The target was an EGF-like domain-containing protein from the leotiomyceta group of fungi, and the sequence used may represent a single domain of it. Its binding site centred on a strand whose backbone was available for pairing, flanked by a loop bearing a methionine and by several acidic side chains.

Target sequence: MQLSIFTLALVAVSGTQAATHEAAACVSNRVSSPMGGTAWSVSYNWQTTYEVLADATECACNYYKARNKGSEWWNTCPDCTFDGTVCNSPEGHIGGDEMEYYCKELCGAQGSEAD

The starting design was a minibinder of 76 residues: QGWPDPRIIEVPDKSEGPSHAPIRFPDKDGNEVSEEFDFDSPELEASIRDAAERNGLEVRIRRTDDNIFLIARPAQ

A model of the two together, with the target as the first chain:
């Protein structure tokens, strides 16, 4: 009689967070500009444009894919794949803080951007 | 001066204002172009792609609950 095994199997960790991402890149040259607005109202919406650093993005994507520590969904990225421009994770493993760390601290970018 | 590197363009998707809003992106020569889009249109992504192609760009579009991300590069 194996009573404890079925109890352990019922502890499911979803691992999903609304803040995880399916695509990210290492970037530089962030520029923001206002969208719309009139003489009588101020636009609070801003368009932001970034330069993608493809080499840094590949570097960061490889580090993220190789990470095997941590229990959160965004701690690892087993499906991370660099496509020549961005790092993709179809299952949404990419965390903003993790990608920022890889891009800035390990791969020489100014920052990261995720969808 | 060309446009050698890809760009990410992040646009808020759901503003509290009118559904029509401009998106600014560089053309193949690096000049800024601004075109208006209907963010409530079911053809929004096709319209953005068509505008980008008219300006010499290849785009990939990712839409989230809060933002539209354009990954733009010069077309071949």
């Amino acid at each position: 009689m194996q009573l404890s095994i079925f109890t352990l199997a019922l502890v499911a960790v979803s691992g999903t967070q609304a803040a995880t991402h399916e695509a990210a890149a290492c970037v530089s040259n962030r520029v923001s500009s206002p969208m719309g607005g009139t003489a009588w109202s101020v636009s609070y919406n801003w368009q932001t444009t970034y330069e993608v650093l493809a080499d840094a993005t590949e570097c960061a994507c490889n580090y993220y894919k190789a990470r095997n520590k941590g229990s959160e969904w965004w701690n690892t990225c087993p499906d991370c794949t660099f496509d020549g421009t961005v790092c993709n994770s179809p299952e949404g493993h990419i965390g903003g803080d993790e990608m920022e760390y890889y891009c800035k601290e390990l791969c020489g970018a100014q920052g990261s951007e995720a969808d | 001066q060309g446009w050698p590197d890809p760009r990410i363009i992040e646009v808020p998707d759901k503003s509290e204002g009118p559904s029509h809003a401009p998106i600014r992106f560089p053309d193949k020569d690096g000049n800024e172009v601004s075109e208006e889009f209907d963010f409530d249109s079911p053809e929004l992504e096709a319209s953005i792609r068509d505008a980008a192609e008219r300006n010499g760009l290849e785009v990939r579009i990712r839409r989230t609950d809060d933002n539209i991300f354009l990954i733009a590069r010069p077309a071949q």

All structures and outcomes described here were predicted by a structural model and have not been verified by experiment.

In the starting complex, binder P6, I8 and E10, in and just before the first strand, formed backbone hydrogen bonds with target V52, Y50 and T48. Binder V11, P12 and F39 gathered around target M35, while binder R60 and R62 made salt bridges to acidic target loops. Each variant carried one mutation and was compared with the incumbent, the best design up to that point.

The mutation I71->Y altered the binder's fifth strand, where isoleucine had rested against target V86. It was predicted to weaken binding severely, and the variant could not be placed reliably on the target. The site may have lacked room for a large aromatic ring with a polar tip, although no dependable structure was available to confirm this.

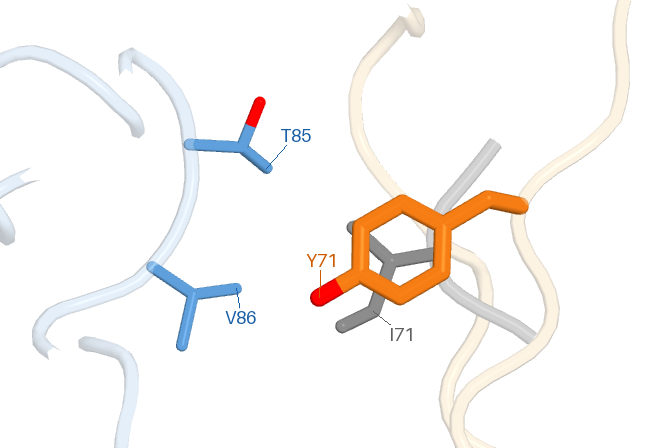
Binder I71->Y beside target T85 and V86, with the old side chain in gray, the new one in orange and target residues in blue. Each close-up shows one of several predicted models, with close polar atoms joined by dashes; some don't hold up in repeat predictions, and the text doesn't count them.

F39->I replaced a binder loop phenylalanine that lay against target M35. The variant underperformed the starting design in silico, and its bound arrangement was uncertain. Aromatic rings associate favorably with methionine sulfur, and the shorter, branched isoleucine probably could not offer the same surface.

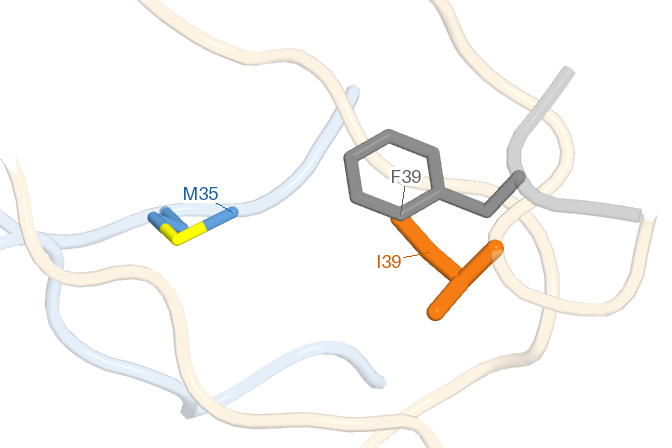
Binder F39->I beside target M35.

In the binder's fifth strand, F69->W enlarged a ring that touched target A114 and D115. Predicted binding was essentially unchanged, and phenylalanine was retained. Tryptophan kept both contacts and also reached target A23 and E113, but binder V11 lost contact with target Q47, as did binder I71 with target V86. The local gains may have been offset by these losses.

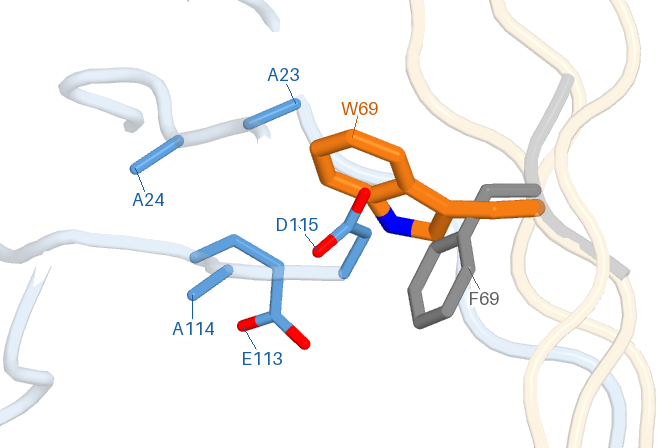
Binder F69->W with target A23, A24, E113, A114 and D115.

I8->L affected the binder's pairing strand, where isoleucine bonded to the backbone of target Y50 and nestled against target Y50, V52 and E113. This variant outperformed the starting design in silico and became the incumbent. Leucine preserved the backbone bond and the contacts with Y50 and E113, but no longer touched V52. The contacts alone therefore did not explain the gain, although moving the branch point away from the backbone may have eased the fit.

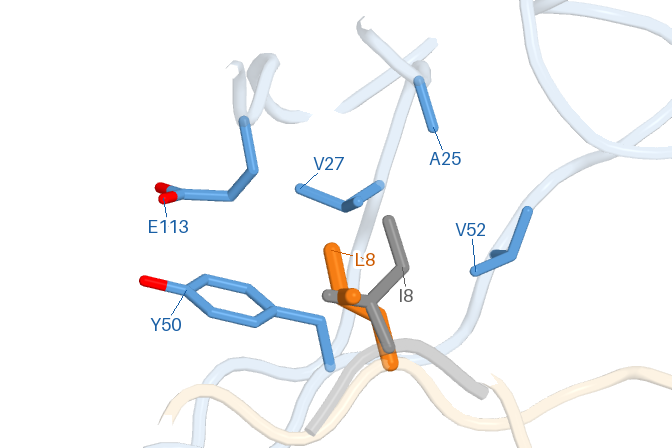
Binder I8->L among target V27, Y50, V52 and E113.

On the L8 background, R73->S shortened a fifth-strand binder residue that had hydrogen-bonded to target T85. The variant performed on a par with the incumbent in silico and was not adopted. Serine made no persistent contact with the target, which suggested that the arginine's bond had contributed little.

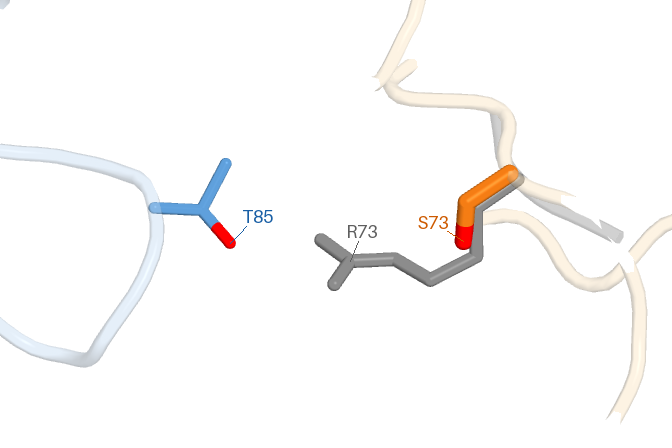
Binder R73->S beside target T85.

The binder's first-strand proline, in contact with target M35 and W46, was exchanged in P12->V. The mutation was predicted to weaken binding. Valine, which has the amide hydrogen that proline lacks, formed a backbone bond with W46 and still touched that residue, but lost M35. Elsewhere, binder R24 gained a bond to target S33, while binder V11 and S15 lost their contacts with target Q47 and N45, respectively. Proline's rigidity and its fit against the methionine were apparently worth more than the added hydrogen bonds.

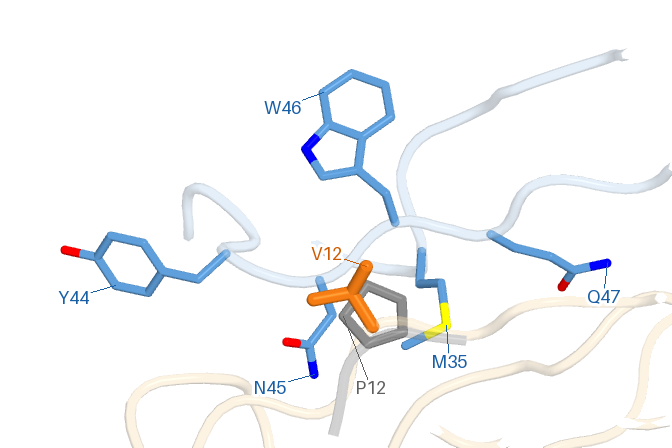
Binder P12->V with target M35, N45, W46 and Q47.

P18->T changed a binder loop proline that had no lasting contact with the target. Predicted binding stayed about level, and the incumbent stood. Threonine did not engage the target either, consistent with a position outside the working interface.

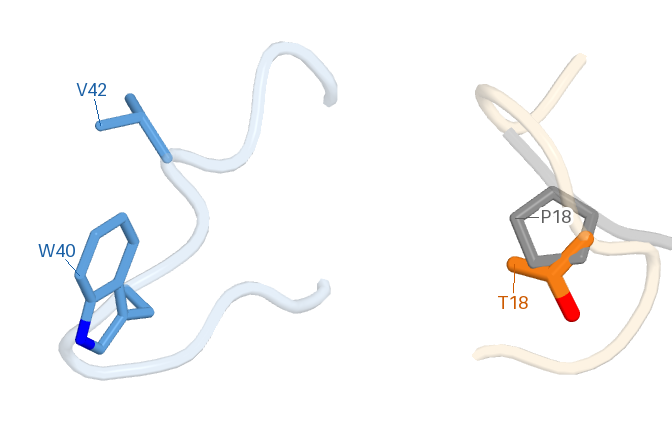
Binder P18->T with target W40 and V42.

L8->K placed a positive charge in the binder's pairing strand, where leucine lay against target Y50 and E113 and shared a backbone bond with Y50. The variant underperformed by a wide margin in silico, and no trustworthy binding geometry emerged. Although target E113 offered an opposite charge, the position probably required nonpolar packing, and stripping water from a lysine there would have been costly.

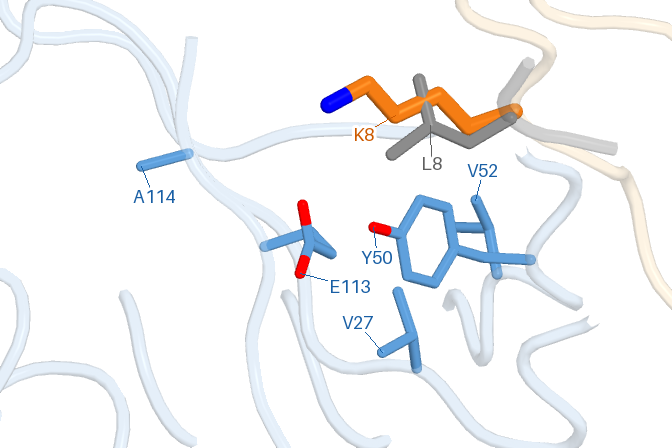
Binder L8->K among target V27, Y50, V52 and E113.

In the binder's second strand, R24->K replaced an arginine that bonded to the backbone of target P34 and, through its own backbone, to target Q47. The mutation had no appreciable effect on predicted binding and was not carried forward. Lysine kept only the Q47 bond, implying that the link to P34 was dispensable.

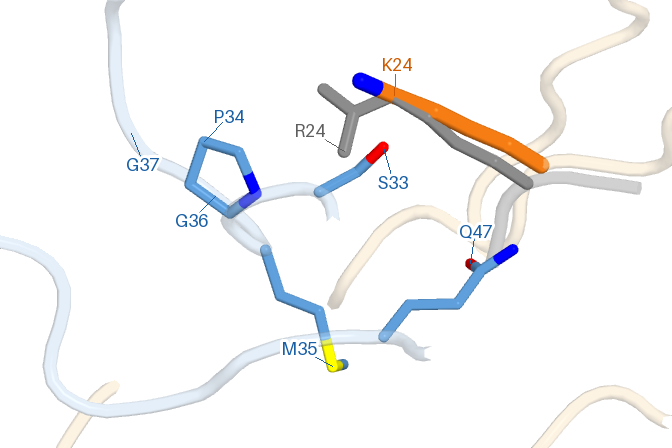
Binder R24->K with target S33, P34, M35 and Q47.

W3->A removed a large ring from the binder's N-terminal loop, where it had made no stable target contact. The variant matched the incumbent in silico without displacing it. Alanine likewise stayed clear of the target, so the ring seemed to have added little to the interface.

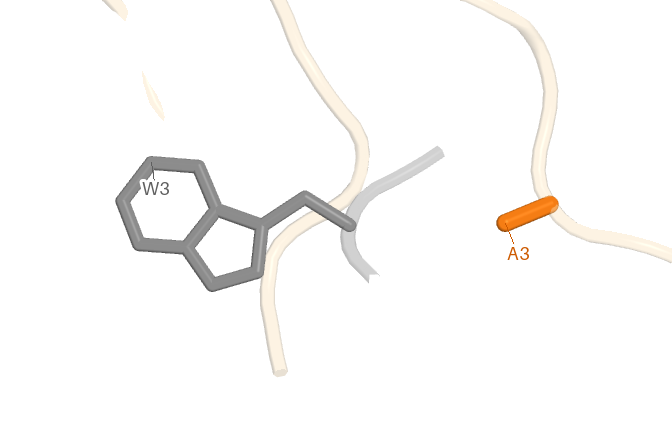
Binder W3->A, with the old binder overlaid on the new pose and no target residue near enough to be drawn.

In the same binder loop, D5->N neutralized an aspartate that sat against the similarly charged target E51. This mutation was predicted to strengthen binding, and it joined L8 in the incumbent. Asparagine formed a hydrogen bond to E51, although binder S15 lost its bond to target N45. The likely explanation was that an amide of nearly the same size turned a repulsion into an attraction.

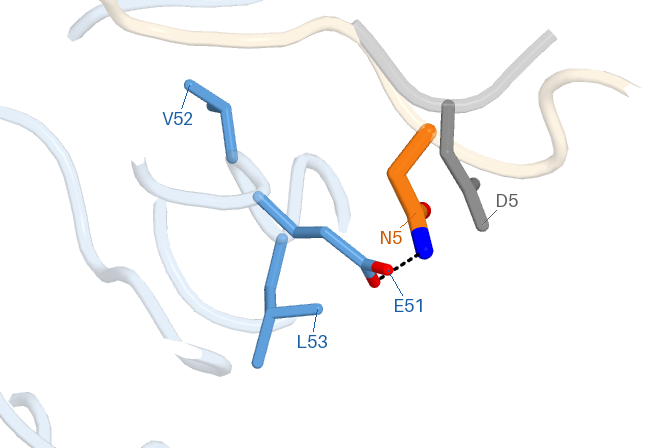
Binder D5->N beside target E51, V52 and L53.

N5->V then substituted a nonpolar side chain for the binder amide bonded to target E51. In silico, the variant underperformed the incumbent. Valine touched E51 but could not donate a side-chain hydrogen bond. Since both aspartate and valine fell short of asparagine, the position appeared to reward a hydrogen-bond donor, beyond the mere absence of negative charge.

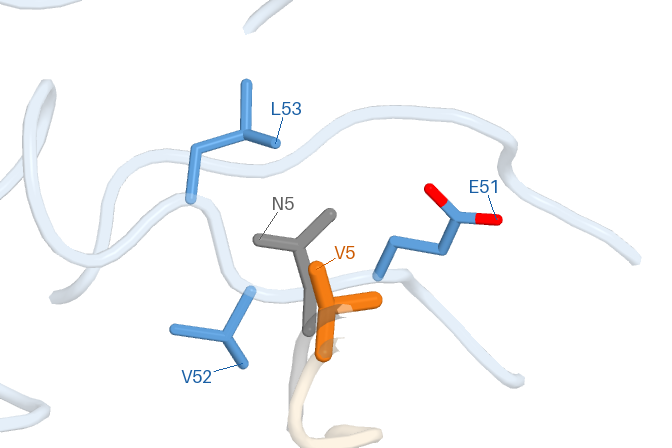
Binder N5->V beside target E51, V52 and L53.

E10->M replaced a first-strand binder glutamate that paired with the backbone of target T48 and lay near the acidic target E113. Little changed in predicted binding, so glutamate remained. Methionine kept the backbone bond and leaned on E113. In addition, binder R7 gained a salt bridge to target E51, and binder I9 and F69 gained contacts with target T49 and A114, respectively. The contacts did not reveal why these additions and the relief of like charges brought no benefit.

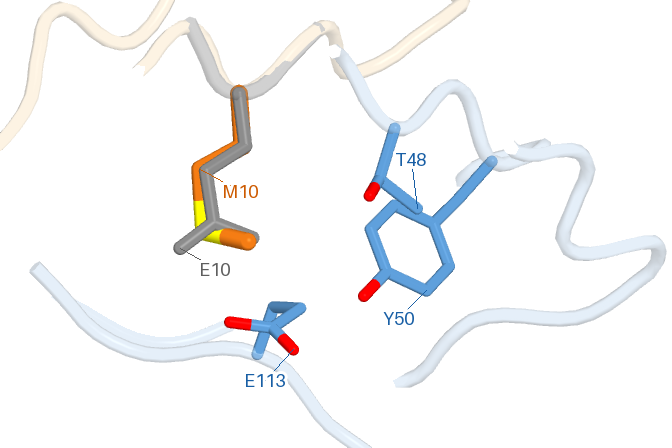
Binder E10->M with target T48, Y50 and E113.

R24->K was tested again, now alongside N5 and L8, with the binder arginine still bonded to target P34 and Q47. The variant and the incumbent were comparable in silico, and arginine stayed. As before, lysine retained just the backbone bond to Q47, which does not require a particular side chain.

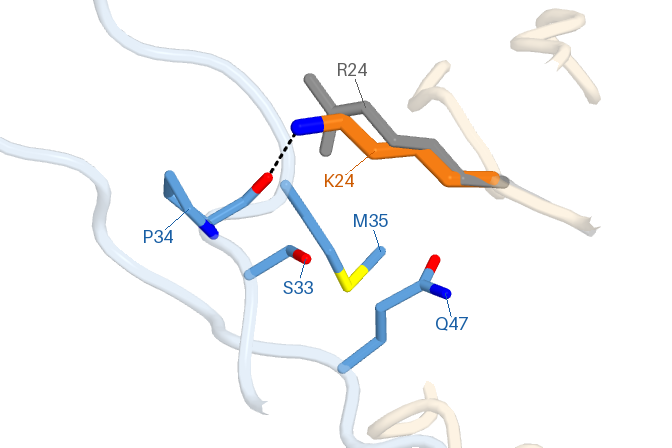
Binder R24->K near target S33, P34, M35 and Q47.

S15->L introduced a larger, nonpolar residue in the loop after the binder's first strand, where serine no longer held a consistent target contact. The variant outperformed the incumbent in silico and took its place. Leucine settled against target N45, and the backbone of binder E16 bonded to the same residue. Binder A21 came into contact with target M35 and binder I9 with target T49, while binder P12 parted from target W46. Leucine probably helped seat the loop on the target, drawing its neighbors into the interface.

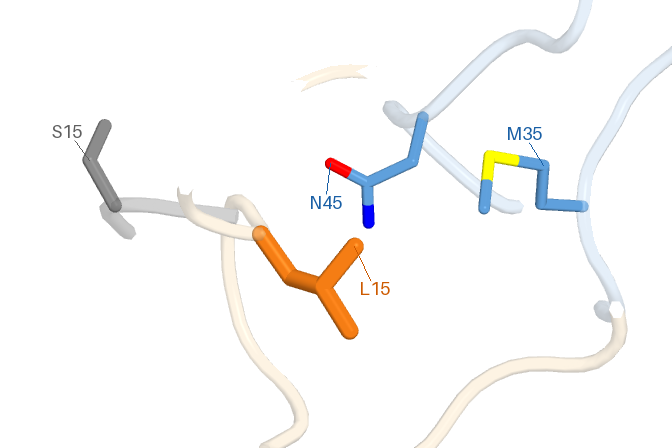
Binder S15->L with target M35 and N45, the old binder overlaid on the new pose.

With L15 in place, A21->V added bulk to the second-strand binder alanine that now touched target M35. The mutation was predicted to be roughly neutral and was set aside. Valine maintained the M35 contact, while binder I9 lost its contact with target Q47. Alanine seemed already to supply what packing was useful there.

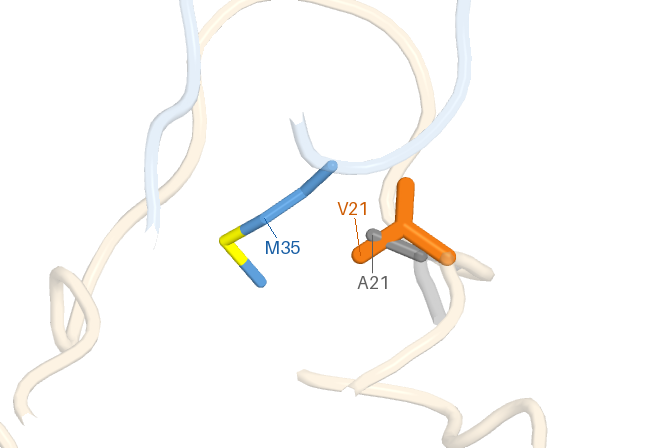
Binder A21->V beside target M35.

R24->S truncated the binder arginine, which in this incumbent bonded to target S33 as well as P34 and Q47. Binding was predicted to remain much the same, and the incumbent was kept. Serine held only the backbone bond to Q47, and binder R7 and I9 lost their respective contacts with target E51 and T49. Neither length nor positive charge appeared necessary at this position.

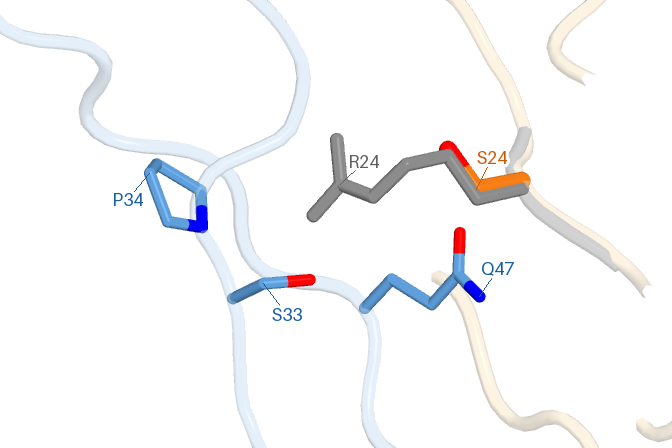
Binder R24->S with target S33, P34 and Q47.

R24->K was also made on the L15 background, starting from the same bonds to target S33, P34 and Q47. It neither outperformed nor underperformed the incumbent in silico, and was not retained. Lysine preserved the Q47 backbone bond alone, and binder P6 gained side-chain contact with target V52. The result again suggested that the arginine's side-chain bonds mattered little, perhaps because water could replace them.

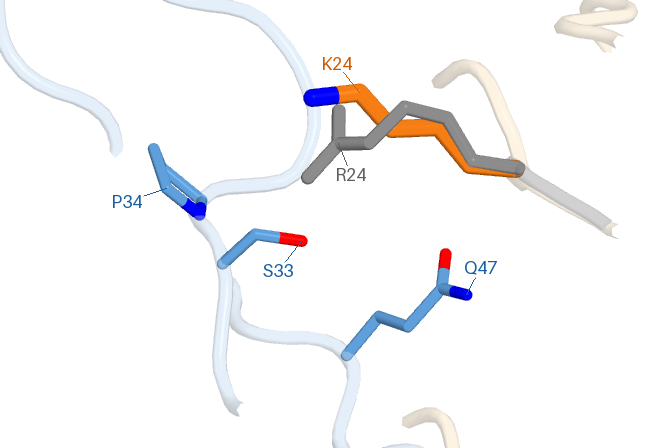
Binder R24->K with target S33, P34 and Q47.

R24->H put an imidazole ring in place of that binder arginine, with its links to target S33, P34 and Q47. The variant drew level with the incumbent in silico and did not replace it. Histidine kept the bonds to P34 and Q47 and lay against Q47, but lost S33. Every residue examined at this position preserved the backbone bond to Q47, which may explain their similar performance.

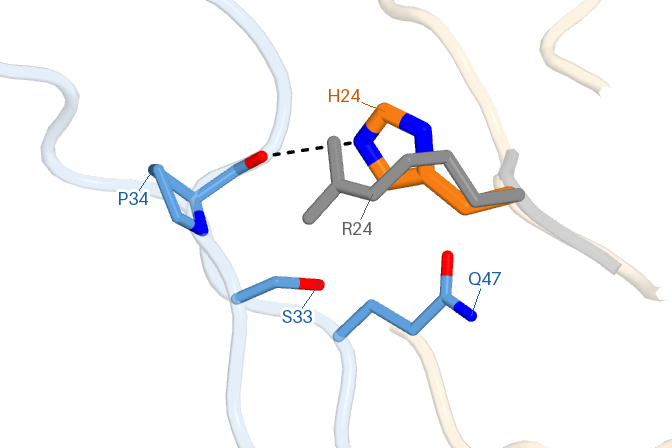
Binder R24->H with target S33, P34 and Q47.

The best design overall combined D5->N, I8->L and S15->L. It outperformed the starting design by a large margin in silico, and its interface was modelled with confidence.

Final sequence: QGWPNPRLIEVPDKLEGPSHAPIRFPDKDGNEVSEEFDFDSPELEASIRDAAERNGLEVRIRRTDDNIFLIARPAQ

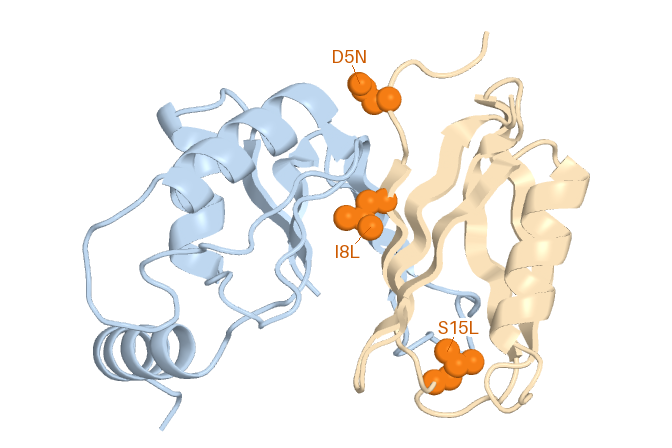
The final complex, with the target in pale blue, the binder in pale orange and the side chains that differ from the start as orange spheres.

Taken together, the predictions favored a binder that paired its backbone with target T48, Y50 and V52 and supported that pairing with well-fitted side chains. Binder position 8 did best with leucine against target Y50 and E113, position 5 with a neutral hydrogen-bond donor facing target E51, and position 15 with leucine against target N45. Around target M35, the preferred binder residues were proline at 12 and an aromatic ring at 39, while position 71 favored a compact aliphatic side chain near target T85 and V86. The salt bridges from binder R60 and R62 to target D83 and D115 persisted, although their contribution was not tested.

The predictions disfavored lysine at binder position 8 and tyrosine at 71 most strongly, and also argued against isoleucine at 39, valine at 12, and aspartate or valine at 5. Binder positions 3, 10, 18, 21, 24, 69 and 73 tolerated the substitutions tried without benefiting from them. Additional contacts were thus an unreliable guide to predicted binding, which seemed to depend more on the shape and polarity of a few well-placed side chains.